# Designing a minibinder against a Methanobrevibacter ArsR-type protein

The binder covers a surface of helices, strands and loops, rich in basic and polar side chains, on an HTH arsR-type domain-containing protein from Methanobrevibacter.

Target sequence, possibly one domain of the protein: MSKVCEIKSIRNEIVEEVSKKMLPEEKYYESSNTFKILSDFNRVRIIDALNIGELCVCELSLLLDMSQSAISHQLRLLRNNDIVKFRKEDKKVYYSLNDFKITELIEKVRNIE

Starting binder, 85 residues: DLQQDLSDLLLDVGEAAQEVERNPTKEAKEDLELATIAAYNFAKQFGLSDATIQELIDNPGGDGDYQRRLQEAFDAFLIERKIFL

Folding the sequences together gives this model.
């Protein structure tokens, strides 16, 4: 009983201190979503390619050996999360990186050793 | 498989069109526009005429009539290529 009371008292102080330093819930949703987007082999390759140059669906399909439908699907997800942007020129759509912070995060992961 | 790739792109158009009808946000309309452009560009690369592409885009879906029309367009493309090759 006394050991639990002593541990509980210490735990109450640290829990209150940690709670005050925690972020708003929205910040945790934002960071969690970022990692979810980056947890795909093909999406990371698309992001890297678009960090180097502006490319259309056909060029990405050739570069990454993926179907144009698969590329389009991934680009839709990246666009709807504001990671990539597009511009139209007649019947051609060119994609480029909108959020360069994503590439900085990827590079940090690669440099863990 | 070129035929499967085109079928997938056209199905994406149909799904995007349904989403615009249900919830016409700016994002849904962009998704439809971009899906349509992707399907169009792939079909043009595949050799289909503008009229055929527009018909397929205007009648998106996965029913048997849609799949048959897609197969007929693909077969016609292959016959045309063999004639010139």

All structures and binding changes here are computed, and none is confirmed by measurement. Each variant mutates the working design, the best binder so far.

## 1. Position 42

What happens to binding when the binder carries F42Q?

Prediction: It probably deteriorates, so the mutation is dropped. In binder helix 2, Phe42 packs against target Gln68, whereas Gln42 hydrogen-bonds to it. Binder Asp5 also gains contacts, yet the position seems to prefer a nonpolar side chain.

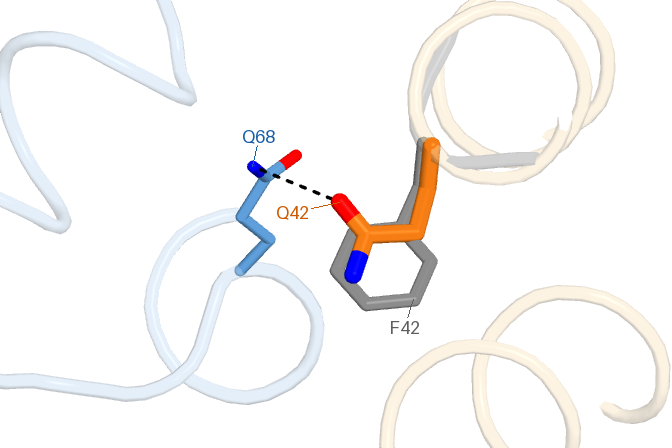
F42Q beside target Gln68, with the old side chain gray, the new one orange and target residues blue. Throughout, dashed lines are the polar contacts of just the one model drawn; the text goes by what most predictions agree on, which may be fewer bonds.

## 2. Positions 27 and 33

Should I prioritize E27K/E33R?

Prediction: No; binding falls sharply, and the pair is discarded. In binder helix 2, Glu27 grazes target Asn80 and Glu33 forms a salt bridge with target Lys88. The variant cannot be placed reliably. Repulsion from this basic surface is plausible, but neither mutation can be singled out.

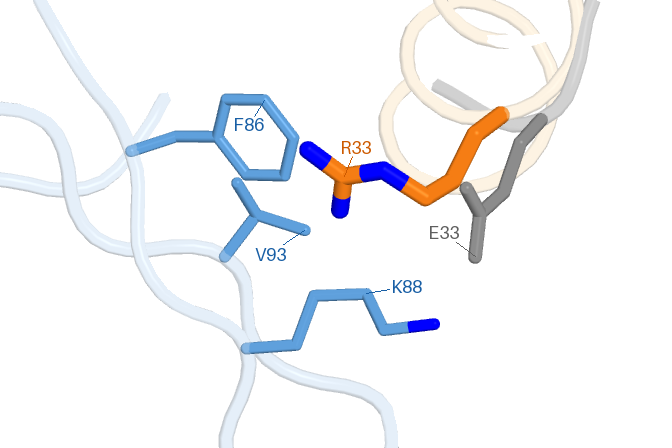
E33R near target Phe86, Lys88 and Val93, with the variant overlaid on the earlier pose.

## 3. Position 30

True or false: the E30D variant and the working design bind about equally?

Prediction: True, so Glu30 stays in binder helix 2. It rests against target Phe86, while the shorter Asp only brushes Phe86 and Arg79. That packing appears dispensable when the charge is kept.

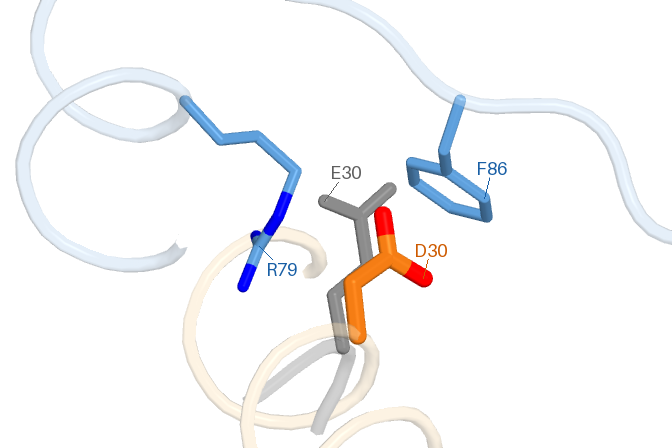
E30D with target Arg79 and Phe86.

## 4. Position 31

Is binding worse or better with D31A?

Prediction: Worse, so Asp31 remains in binder helix 2. It packs against target Arg76 and forms a salt bridge with Arg79, which Ala hardly reaches. Losing the charge pair probably explains the drop.

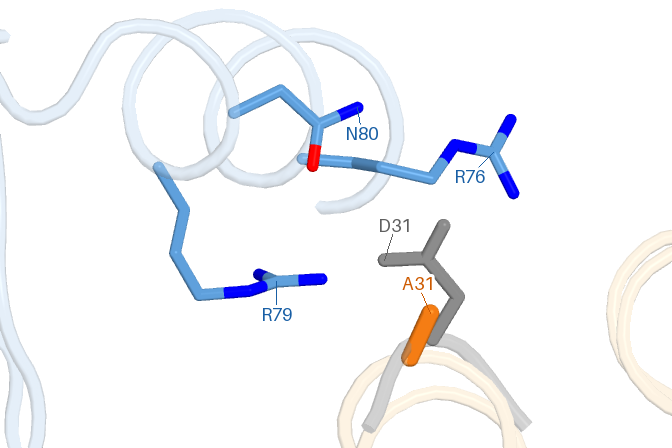
D31A with target Arg76, Arg79 and Asn80.

## 5. Position 27

How does binding respond to E27D?

Prediction: It probably stays level, and the working design stands. Binder Glu27 grazes target Asn80, and Asp grazes both Asn80 and Arg79. Neither acid seems to gain much hold.

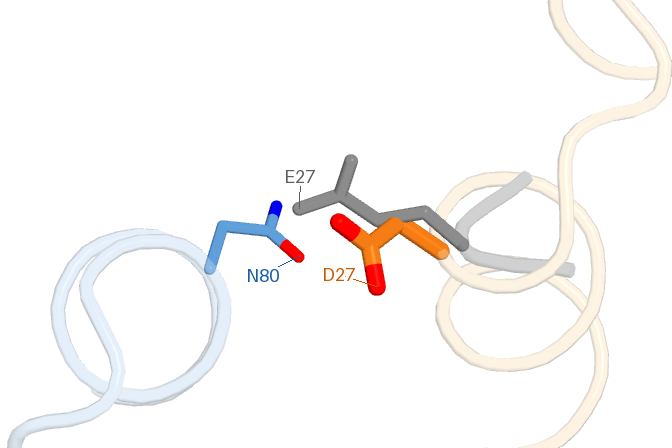
E27D with target Asn80.

## 6. Position 30

Does E30N deserve priority?

Prediction: No; binding falls, so Glu30 is retained. Binder Asn30 loses the packing on target Phe86 and has no lasting contact. Since similarly sized Asp is tolerated, negative charge near target Arg79 may matter more than length.

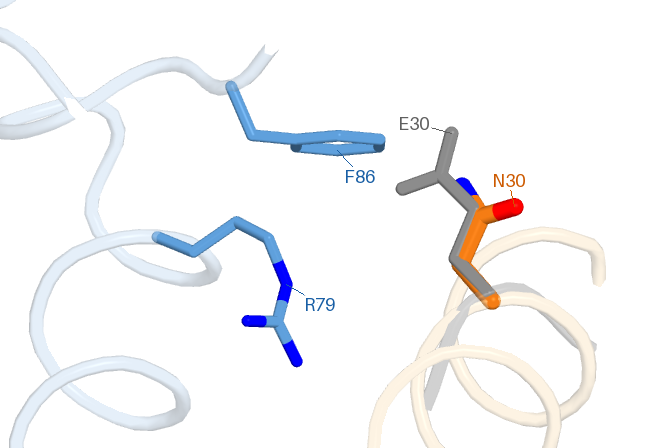
E30N with target Arg79 and Phe86.

## 7. Position 38

True or false: A38D leaves binding about the same?

Prediction: False; the variant binds better and becomes the working design. In binder helix 2, Ala38 scarcely meets target Ser72, but Asp packs against it and hydrogen-bonds to it. Binder Asp5 also gains hydrogen bonds to target Gln68 and Ser69. Giving the serine hydroxyl an acceptor plausibly helps.

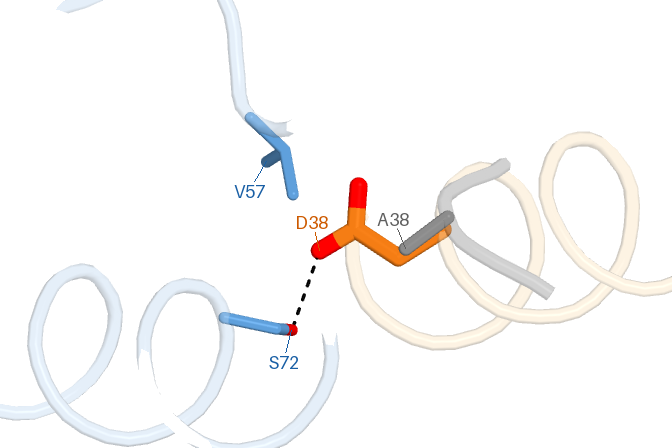
A38D with target Val57 and Ser72.

## 8. Positions 8 and 27

Is binding worse or better with D8N/E27Q?

Prediction: Better, and both mutations are carried forward. In binder helix 1, Asn8 only skims target Ser69, as Asp did. Binder Gln27 turns a marginal contact with target Asn80 into packing and a hydrogen bond. Two amides can pair well, but this variant cannot apportion the credit.

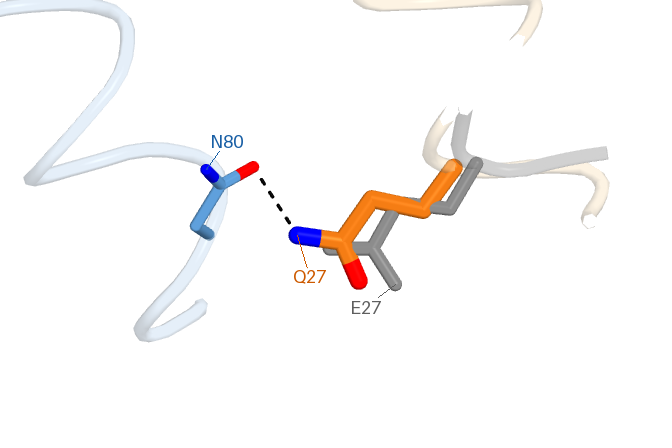
E27Q with target Asn80.

## 9. Position 42

What does F42L do to binding?

Prediction: It probably improves, and Leu42 joins the working design. Leu touches target Gln68 more lightly than Phe, while binder Asp5 gains packing on target Ser67 and Gln68. A smaller, still nonpolar residue may fit better. Asp5 gains these contacts with F42Q too, so they alone do not explain the result.

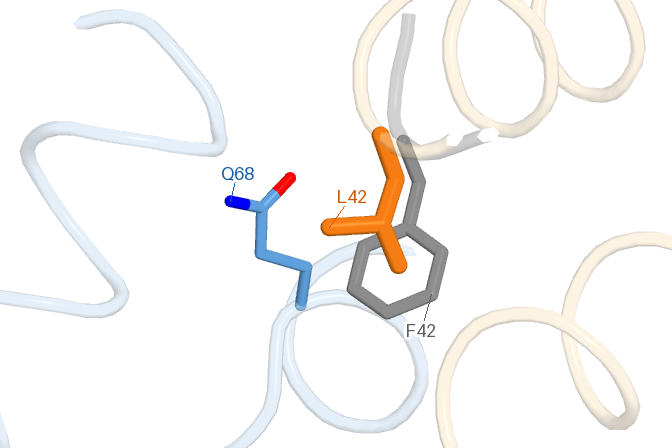
F42L with target Gln68.

## 10. Position 24

Should P24G be a priority?

Prediction: There is no particular reason; binding is about unchanged, and Pro24 stays. Neither residue keeps contact with the target from this binder loop, which seems to tolerate the added flexibility.

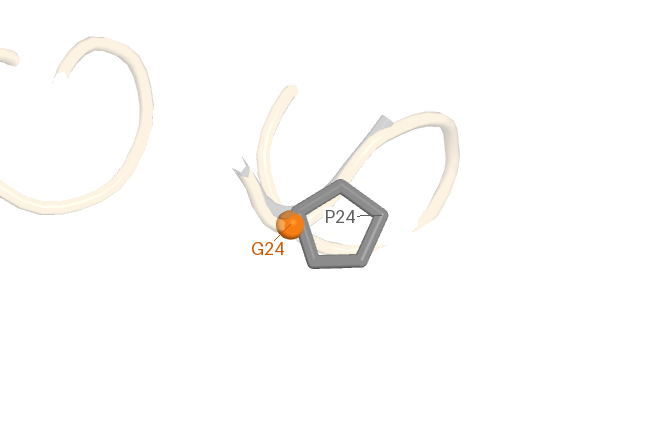
P24G, with no target residue close enough to draw.

## 11. Position 52

True or false: the T52D variant binds about as well as the working design?

Prediction: False; it binds better and is adopted. In binder helix 3, neither Thr52 nor Asp52 holds a target contact. Elsewhere, binder Leu42 now packs against target Gln68, and binder Leu85 against target Lys91. The effect appears indirect, perhaps through added negative charge or a shifted pose.

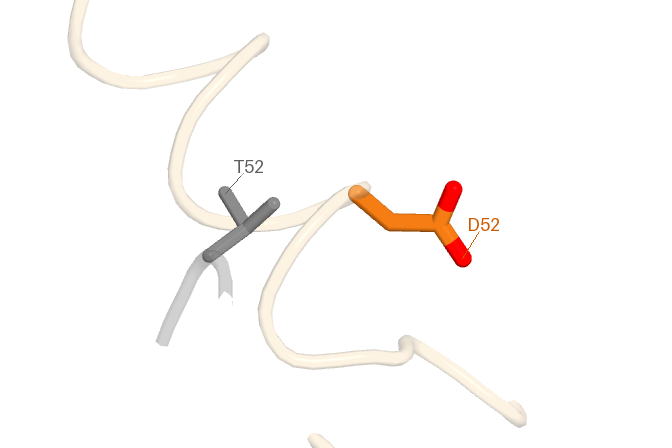
T52D, with the old binder overlaid on the new pose and no target residue close enough to draw.

## 12. Positions 33 and 37

Is binding worse or better with E33R/I37F?

Prediction: Far worse, so neither is kept. Binder Arg33 loses Glu's salt bridge to target Lys88. Along the same helix, Ile37 packs against target Val93, and Phe also reaches Lys92. Binder Asp12 and Tyr40 lose their holds on target His73 and Lys91, respectively, and gains such as a salt bridge from binder Glu15 to target Arg76 do not compensate. Charge reversal, extra bulk or both could be responsible.

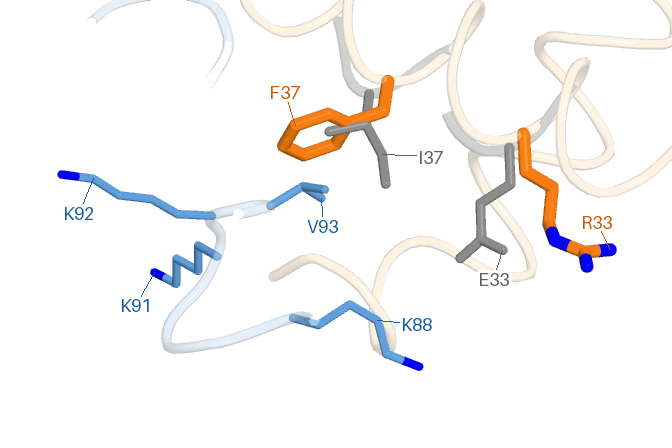
E33R/I37F with target Lys88, Lys91, Lys92 and Val93.

## 13. Position 42

What happens to binding with L42F?

Prediction: It probably deteriorates sharply, so Leu42 stays. Both residues pack against target Gln68, but with Phe, binder Asp5 leaves target Ser67 and binder Tyr40 loses its hydrogen bond to target Lys91. The ring may disturb how the binder sits, consistent with variant 9.

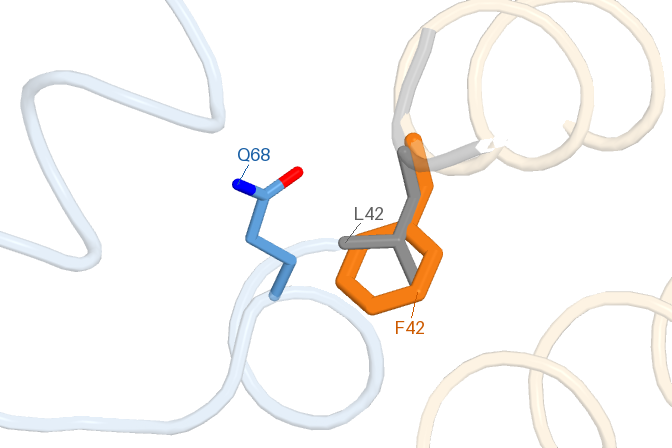
L42F with target Gln68.

## 14. Position 27

Is Q27E worth prioritizing?

Prediction: Not particularly; binding is about unchanged, and Gln27 remains. Binder Glu27 gives up the packing and hydrogen bond with target Asn80 at no clear cost. Those contacts may therefore not explain the gain in variant 8.

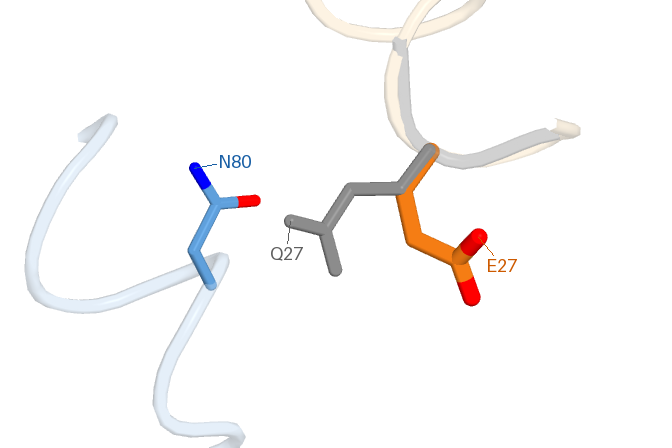
Q27E with target Asn80.

## 15. Position 8

True or false: the N8S variant and the working design bind about equally?

Prediction: True, so Asn8 is retained. Binder Asn8 brushes target Ser69, while Ser brushes Ser69 and His73. Either small, neutral polar residue seems adequate for such light contact.

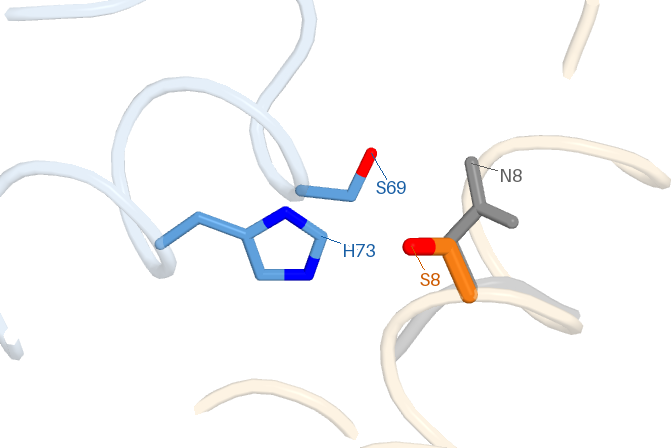
N8S with target Ser69 and His73.

## 16. Positions 12 and 37

Is binding worse or better with D12P/I37V?

Prediction: Far worse, and the pair is rejected. Binder Pro12 loses Asp's hydrogen bond to target His73 and may distort helix 1. Binder Val37 only grazes target Val93 and Lys91, where Ile packs against Val93. Binder Leu42 and Leu85 lose their packing too, although Asp38 gains some on target Ser72. Either mutation could contribute.

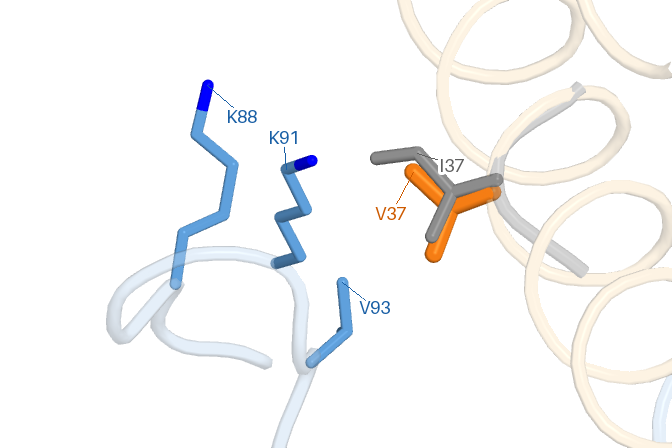
I37V with target Lys88, Lys91 and Val93.

## What does this target want from a binder?

The best design is variant 11, carrying D8N/E27Q/A38D/F42L/T52D. It is predicted to bind far better than the start, with a confidently modelled interface.

Final sequence: DLQQDLSNLLLDVGEAAQEVERNPTKQAKEDLELATIDAYNLAKQFGLSDADIQELIDNPGGDGDYQRRLQEAFDAFLIERKIFL

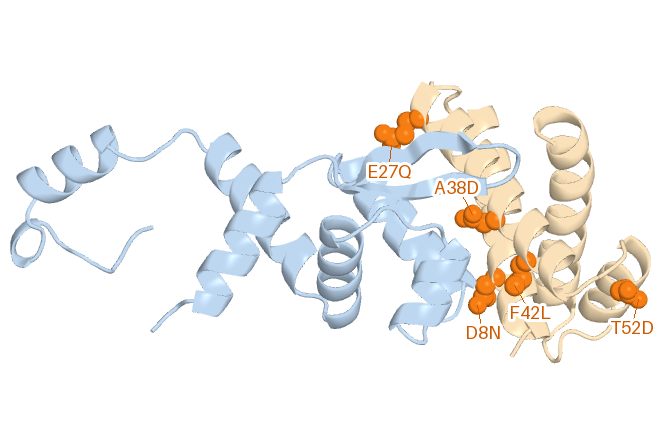
The final complex, with the target pale blue, the binder pale orange and side chains that differ from the start as orange spheres.

The predictions favor an interface carried mainly by binder helix 2. They support an acid at 30 near target Arg79 and Phe86, Asp31 paired with target Arg79, Asp38 bonded to target Ser72, and nonpolar Leu42 against target Gln68. Asp52 seems to help from outside the interface.

Binder Asp12 at target His73, Glu33 at target Lys88 and Ile37 at target Val93 look worth keeping, though they are only changed in paired mutations. Other modelled contacts are never tested by mutation: binder Leu34 packs against target Arg79, Phe86 and Val93; binder Asp5 and Leu9 meet the target around Ser69; binder Gln45 bonds to target Gln68; and binder Tyr40, Asn41 and Leu85 engage target Lys91. Binder positions 8, 24 and 27 tolerate the single substitutions tried.

The predictions argue against removing the acid at 30 or 31 and against Phe or Gln at 42. With less certainty about the individual mutations, they also disfavor basic residues facing this basic surface, proline within helix 1, and resizing Ile37.